The target was a DUF3135 domain-containing protein from Comamonadaceae.

Target sequence: MSAAQYRAERAQRLLEDPLLQEARQTVIQALQSEVLSLPLGERERREAAVAMLKGAEQFFRVFELVMDGYKLERAELTNAAQIQARHHAIEERMRNG

Starting binder sequence: DERTYTVEVTRISDRTIEVVVRDEDGNVLRRRYGPAEPNFINLFLLIEDDYLVTIDVTVQPLGDGRYRVYIRITTVDLNQ

Predicted structure:
Amino acid sequence: MSAAQYRAERAQRLLEDPLLQEARQTVIQALQSEVLSLPLGERERREAAVAMLKGAEQFFRVFELVMDGYKLERAELTNAAQIQARHHAIEERMRNG
Amino acid sequence: DERTYTVEVTRISDRTIEVVVRDEDGNVLRRRYGPAEPNFINLFLLIEDDYLVTIDVTVQPLGDGRYRVYIRITTVDLNQ
């Protein structure tokens, strides 16, 4: 098992944890409620609450990005290998044909 | 102003679901992972810090490996 695969599997185990999901939803929903409850004249407070919402979301996205990065890397390696194999087979046919 | 979002829910393992939100062009806007148990998943998008789009996904296992999924999308203009 590669180090990248191991990190992705650890990230998946965290993200599937019901307690971590409960914590994420609690924090995110509280901040969303704050953003939505502020009066229009409270622009600076709303901007601060939006920044907090973005920051909280980015923390949890660290684990999601570990999974996404591994999926993309594996897909690129597979696609490159398939392209090289196809190119080689075409060259063999042209040479033998 | 009408905007269309596609919300896809996929089971990626016995214990994990993946939720992907895409725009009309197919670009991934958000990706969330969560437990494959009865679950409520809230996602959000901020559009130029003016609009908060909330996407609430409720996942109910049917007991035979299938899932029933309910999706609600709400857009709020933060400047009104």

All complexes described here were modeled, and every binding outcome is a prediction rather than a measurement.

The first step introduced Tyr33Gln, Pro35Tyr and Asn39Gln into the binder, which came out far behind the start in the prediction. Tyr33, on strand 3, had packed against target Leu15, Glu64 and Met67 and hydrogen-bonded to Gln21 and Asp68. Pro35 had rested on target Glu16, Pro18 and Gln21, while Asn39 had no stable partner. The variant could not be placed reliably, perhaps because strand 3 had lost its fit.

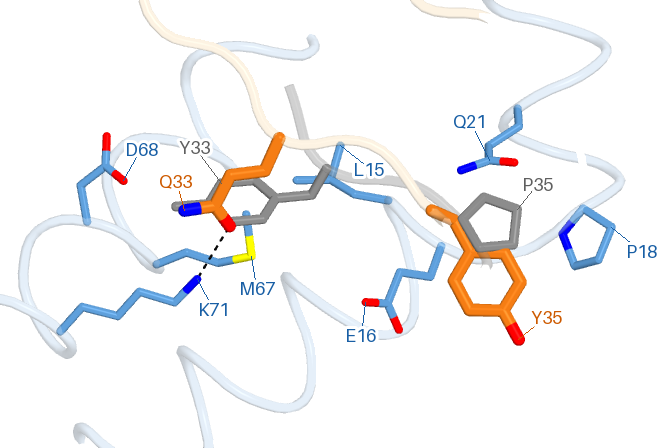
Tyr33Gln and Pro35Tyr near target Leu15, Pro18 and Met67, with old side chains gray, new ones orange and target residues blue. Here and below, any dashes link polar atoms that lie close in one sampled model; only those that persist from model to model count as bonds in the text.

With Arg15Tyr and Arg32Asp, the binder was predicted to bind much more weakly than the start. Its loop residue Arg15 had formed a salt bridge with target Glu16, and Arg32 on strand 3 had paired with target Glu57 and Glu64. No dependable complex emerged, but an aspartate facing those glutamates would be expected to repel them.

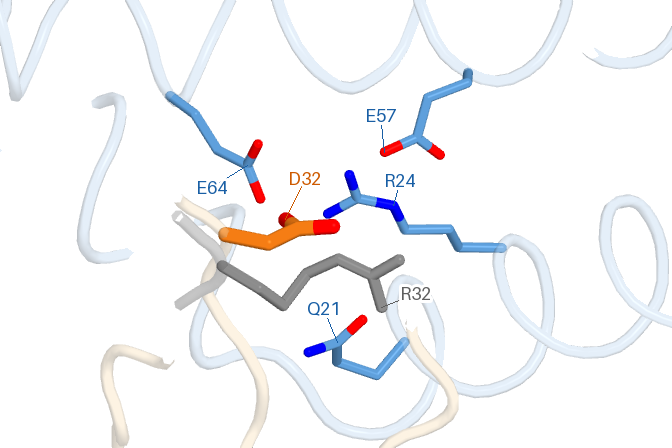
Arg32Asp laid onto the earlier pose, beside target Arg24, Glu57 and Glu64.

Arg15Asn with Asn42Val underperformed the start in silico. The binder docked differently, with the short, neutral Asn15 only grazing target Glu16. On strand 4, Val42 could not reproduce the hydrogen bond from Asn42 to target Gln32. Either loss may have contributed.

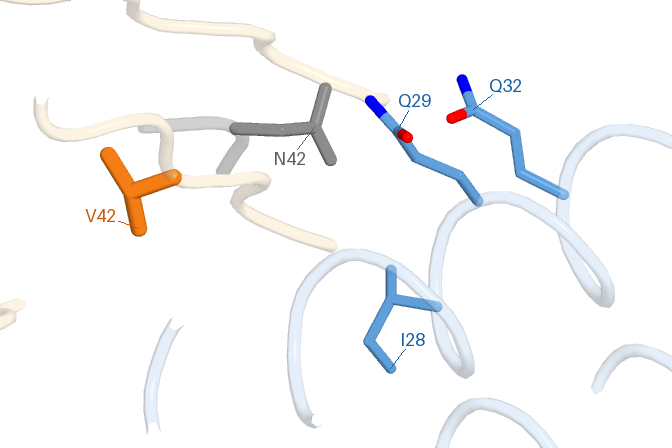
Asn42Val near target Ile28, Gln29 and Gln32.

The next step combined Glu37Lys, Leu52Glu and Thr54Val, and fell far behind in the prediction, without a credible binding mode. The binder's Glu37 and Thr54 had only brushed target Pro18 and Gln32, respectively. Leu52, on strand 5, had packed against target Leu36, a nonpolar contact that a carboxylate would probably suit poorly.

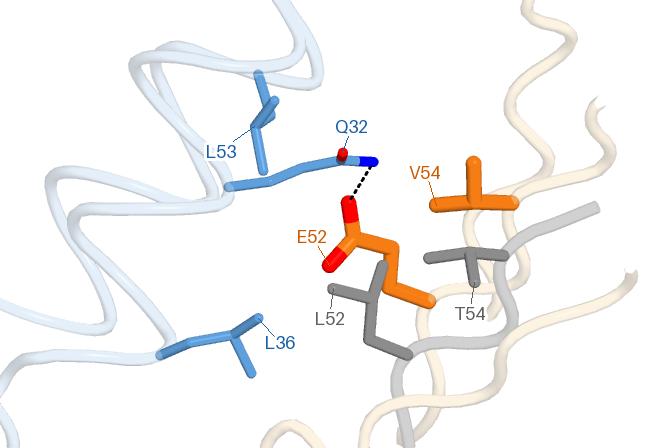
Leu52Glu and Thr54Val beside target Gln32, Leu36 and Leu53.

Arg30Lys, Tyr33Val and Pro35Ala together were predicted to weaken binding greatly, and the variant's placement was uncertain. Lysine preserved the positive charge that binder position 30 had held near target Arg61. The other mutations were more disruptive in principle, removing the rings that had covered target Leu15, Met67 and Pro18.

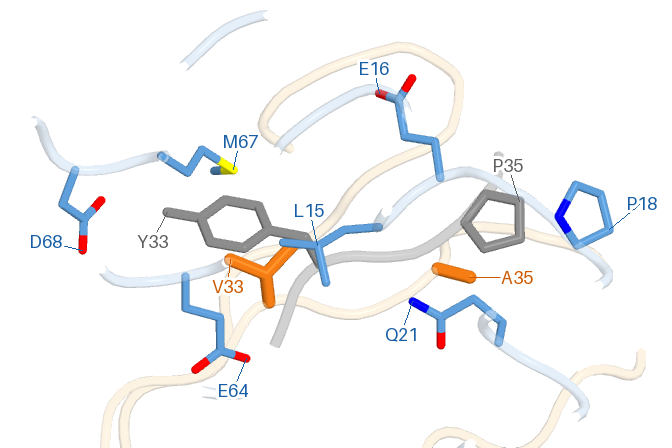
Tyr33Val and Pro35Ala near target Leu15, Pro18, Gln21 and Met67.

Asn42Gln with Asp49Glu also underperformed the start in silico. Each mutation lengthened a side chain by one methylene while keeping its functional group. The binder's Asn42 had hydrogen-bonded to target Gln32, and its loop residue Asp49 had paired with target Lys54. Reach may have mattered, although no trustworthy pose was available to show it.

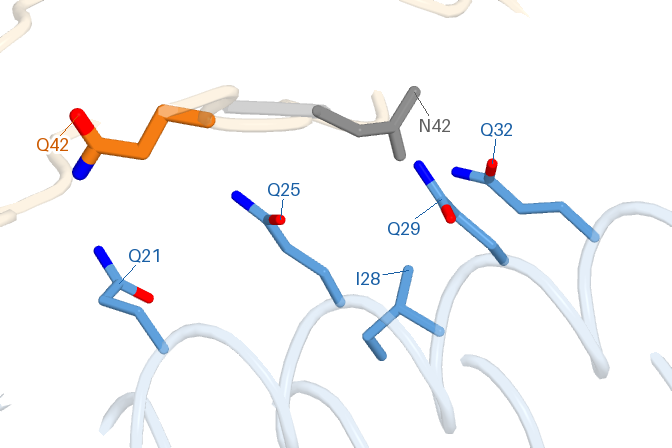
Asn42Gln laid onto the earlier pose, near target Gln25, Ile28 and Gln32.

Arg32Phe, Phe40Ile and Asp56Asn came out ahead in the prediction, and all three were carried forward in the best design so far. The binder's Arg32 had reached target Glu57 and Glu64 while lying against the like-charged Arg24. Phe32 instead packed on target Gln21 and Arg24, and in the shifted pose binder Arg30 took over the salt bridges, though it too now lay near Arg24.

An aromatic ring can lie favorably against an arginine, which may have helped, but no mutation was tested alone. The binder's Ile40 lost the backbone hydrogen bond from Phe40 to target Gln25, its Asn42 let go of target Gln32, and position 56 still had no stable partner.

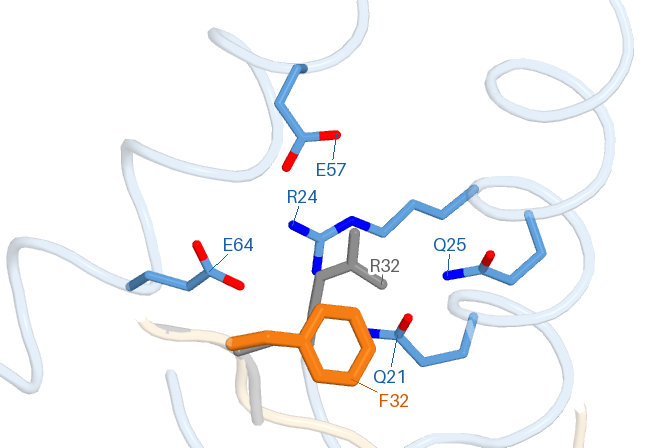
Arg32Phe among target Gln21, Arg24, Glu57 and Glu64.

Against this new design, Arg15Asn with Tyr33Ser was predicted to bind far more weakly. In a different pose, binder Asn15 lost the packing of Arg15 on target Glu16, and Ser33 scarcely met target Leu15 and Gln21. Serine kept a hydroxyl but presumably lacked the reach to cover target Met67 or bond to Asp68 and Lys71, as the tyrosine had.

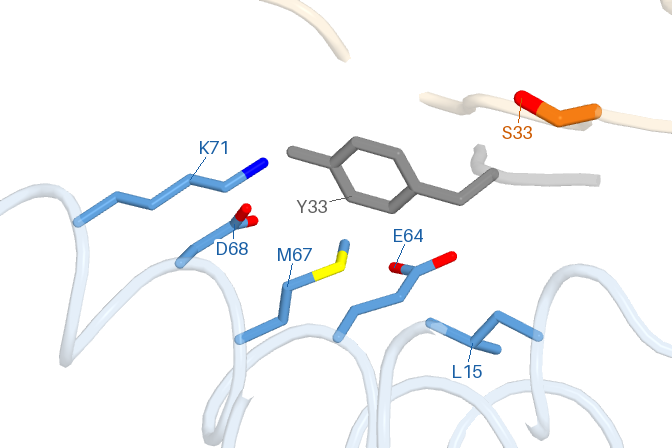
Tyr33Ser facing target Leu15, Met67, Asp68 and Lys71.

Pro35Ile, Asn42Ile and Thr75Val underperformed the best design so far by a wide margin in silico. Binder Ile35 still packed on target Glu16 and Gln21 and added Pro18. Ile42 kept a backbone hydrogen bond to target Gln25 but traded the side-chain bond for packing on Gln29, and binder Val75 newly met target His87 and Ile90. These contacts did not readily explain so large a drop.

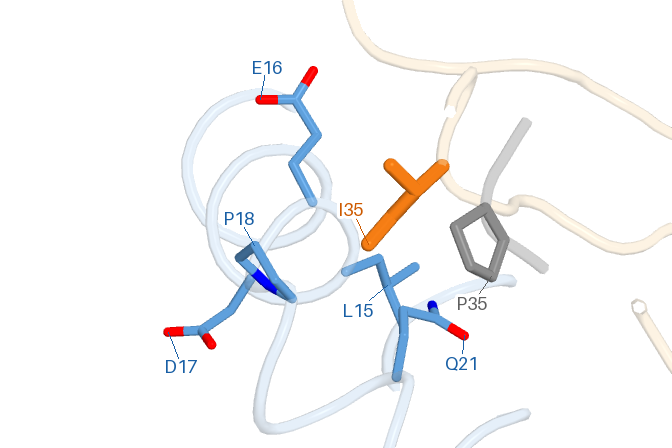
Pro35Ile against target Glu16, Pro18 and Gln21.

Arg31Asp, Glu37Asp and Leu43Ile came out about level in the prediction and were not kept. Reversing the charge at binder position 31 exchanged a salt bridge with target Asp68 for one with Lys71, while leaving like charges close at Asp68. Binder Asp37 loosened its contact with target Pro18, and Ile43 swapped a backbone bond to target Gln32 for packing on Gln25 and Gln29. Gains and losses may have canceled.

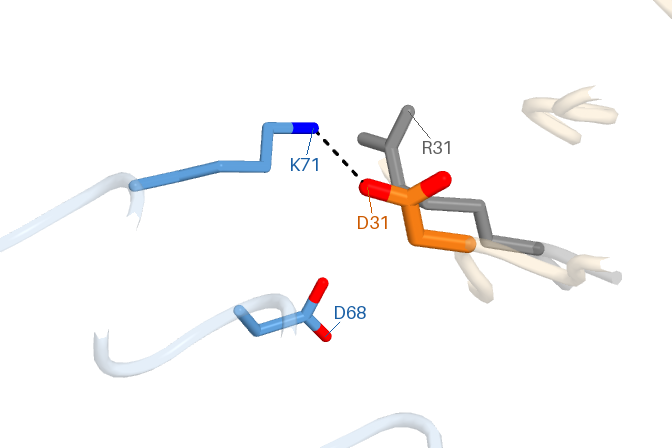
Arg31Asp beside target Asp68 and Lys71.

The step comprising Arg30Phe, Phe32Leu and Pro35Met was predicted to bind much more weakly and yielded no reliable complex. It removed the binder arginine that now paired with target Glu57 and Glu64, along with the rings lying on target Arg24 and Glu16. Leaving those glutamates without a countercharge was one plausible cost.

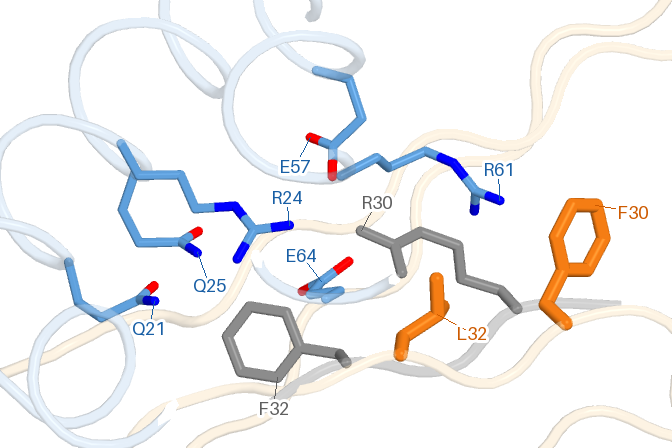
Arg30Phe and Phe32Leu laid onto the earlier pose, near target Arg24, Glu57, Arg61 and Glu64.

Pro35Leu with Glu37Gln came out far behind in the prediction. Binder Leu35 packed on target Glu16, Pro18 and Gln21, but as the pose shifted, binder Gln37 lost the contact with Pro18 and Thr16 stopped packing on target Gln12. Since leucine covered the site well, proline's value may have lain in constraining the backbone.

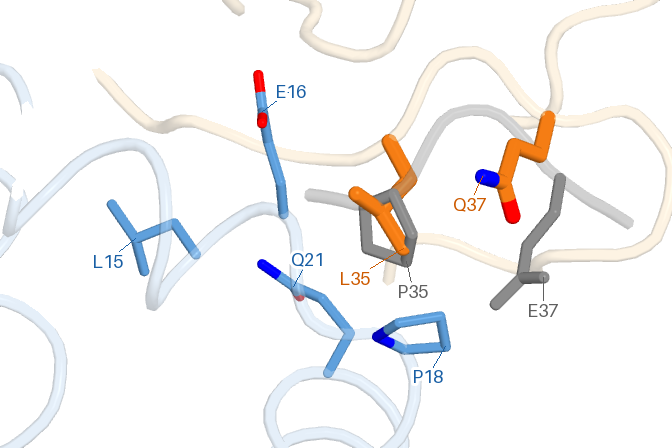
Pro35Leu and Glu37Gln near target Glu16, Pro18 and Gln21.

Pro35Asp and Val76Leu together underperformed heavily in silico, with no convincing placement. Besides removing the proline ring, the pair would have put a negative charge beside target Glu16. It also enlarged the strand 6 side chain that had packed on target Leu36, and these effects could not be separated.

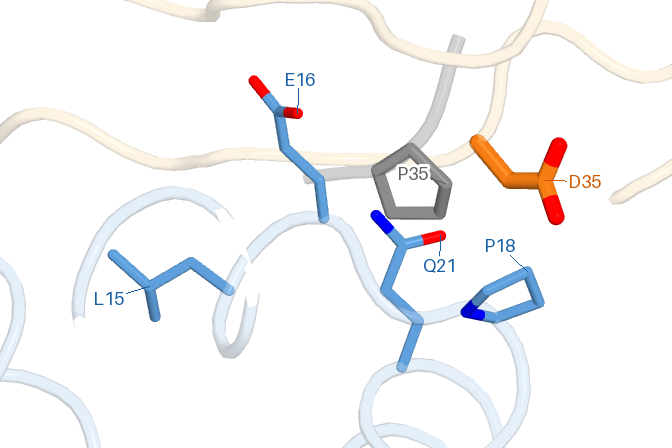
Pro35Asp near target Glu16, Pro18 and Gln21.

For Pro35Lys with Phe44Gln, predicted binding was far weaker. The binder adopted another pose, in which neither new residue held a stable contact, so lysine gained nothing from target Glu16. Phe44, on strand 4, had covered target Ile28, Leu53 and Glu57, a largely nonpolar patch for which glutamine was probably a poor match.

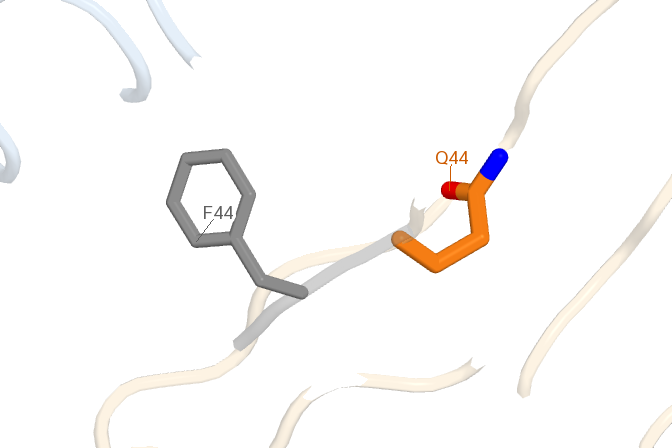
Phe44Gln, with the old binder laid onto the new pose and no target residue close enough to draw.

Arg15Asn paired with Asn42Ile came out behind in the prediction. Binder Asn15 made only glancing contact with target Glu16, and Ile42 lost the hydrogen bonds from Asn42 to target Gln25. New packing of binder Thr54 on target Gln32 apparently did not compensate.

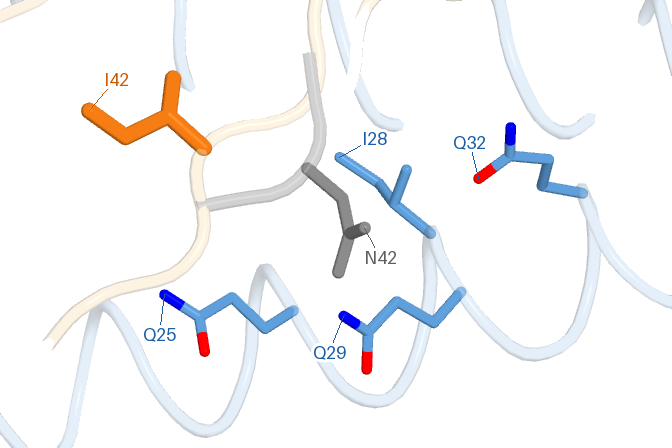
Asn42Ile near target Gln25, Ile28, Gln29 and Gln32.

Tyr33Pro with Asn42Val was predicted to bind far more weakly. Binder Pro33 still touched target Leu15 and Met67 but lost the tyrosine's hydrogen bonds, since proline has neither a hydroxyl nor a backbone NH. Binder Val42 bonded through its backbone to target Arg24 and packed on Gln25, Ile28 and Gln29. The same mutation had accompanied a smaller decline earlier, which pointed tentatively to position 33.

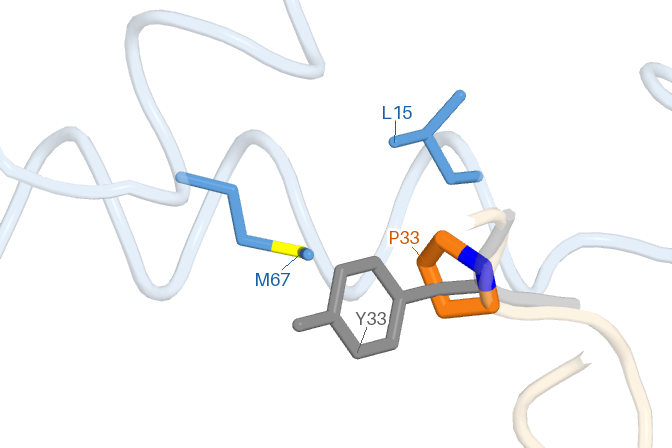
Tyr33Pro beside target Leu15 and Met67, with the old binder laid onto the new pose.

Thr10Glu with Thr74Lys outperformed the best design so far in silico, and both were kept. Neither position, on strands 1 and 6, had a stable target contact before or after, so the effect was presumably indirect. The pose shifted: binder Ile41 and Leu43 gained backbone hydrogen bonds to target Gln25 and Gln21, respectively, and Leu45 packed on target Ile28, while Glu37 left target Pro18.

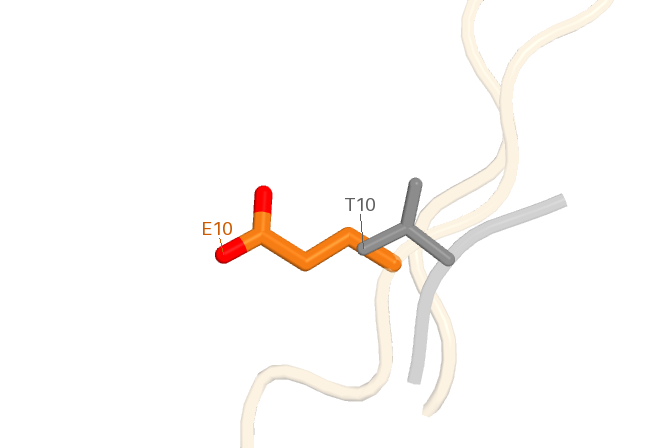
Thr10Glu, with no target residue close enough to draw.

That design was the best overall, carrying Thr10Glu, Arg32Phe, Phe40Ile, Asp56Asn and Thr74Lys. It came out far ahead of the start in the prediction, with a confidently modeled interface.

Final binder sequence: DERTYTVEVERISDRTIEVVVRDEDGNVLRRFYGPAEPNIINLFLLIEDDYLVTINVTVQPLGDGRYRVYIRIKTVDLNQ

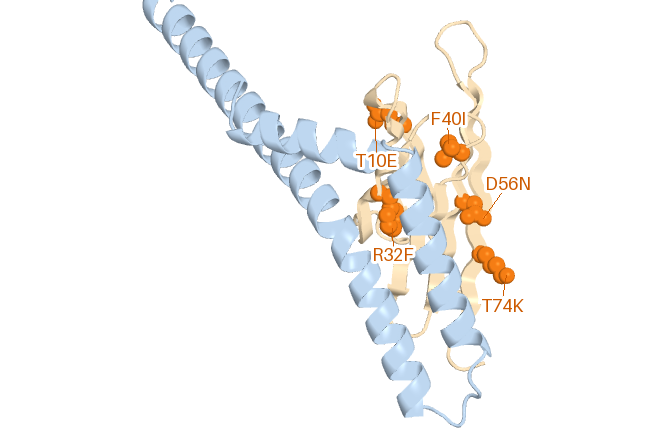
The final complex, with the target pale blue, the binder pale orange and side chains that differ from the start as orange spheres.

Overall, the predictions favored a binder that laid its strands against the target's helices. On strand 3, they favored Tyr33 covering target Leu15 and Met67 while bonding to Asp68, and Pro35 against target Glu16 and Gln21. Every variant replacing either fell far behind, though always alongside other mutations. Target Glu57 and Glu64 were best matched by a binder arginine, finally Arg30, and target Lys71 paired with binder Glu18. Near target Gln12 and Glu16, the favored designs kept hydroxyls at binder Ser13 and Thr16 and the long Arg15.

Target Ile28 and Leu53 called for nonpolar side chains, supplied in the final model by binder Leu43, Leu45, Ile47 and Leu52, with Phe44 now against target Arg24. Asn42 was preferred in every combination tried, even as its partner changed. The predictions argued against acidic residues facing the target's glutamates, polar replacements on its nonpolar patch, and assuming that extra packing could replace Pro35 or the hydrogen bonds of Tyr33.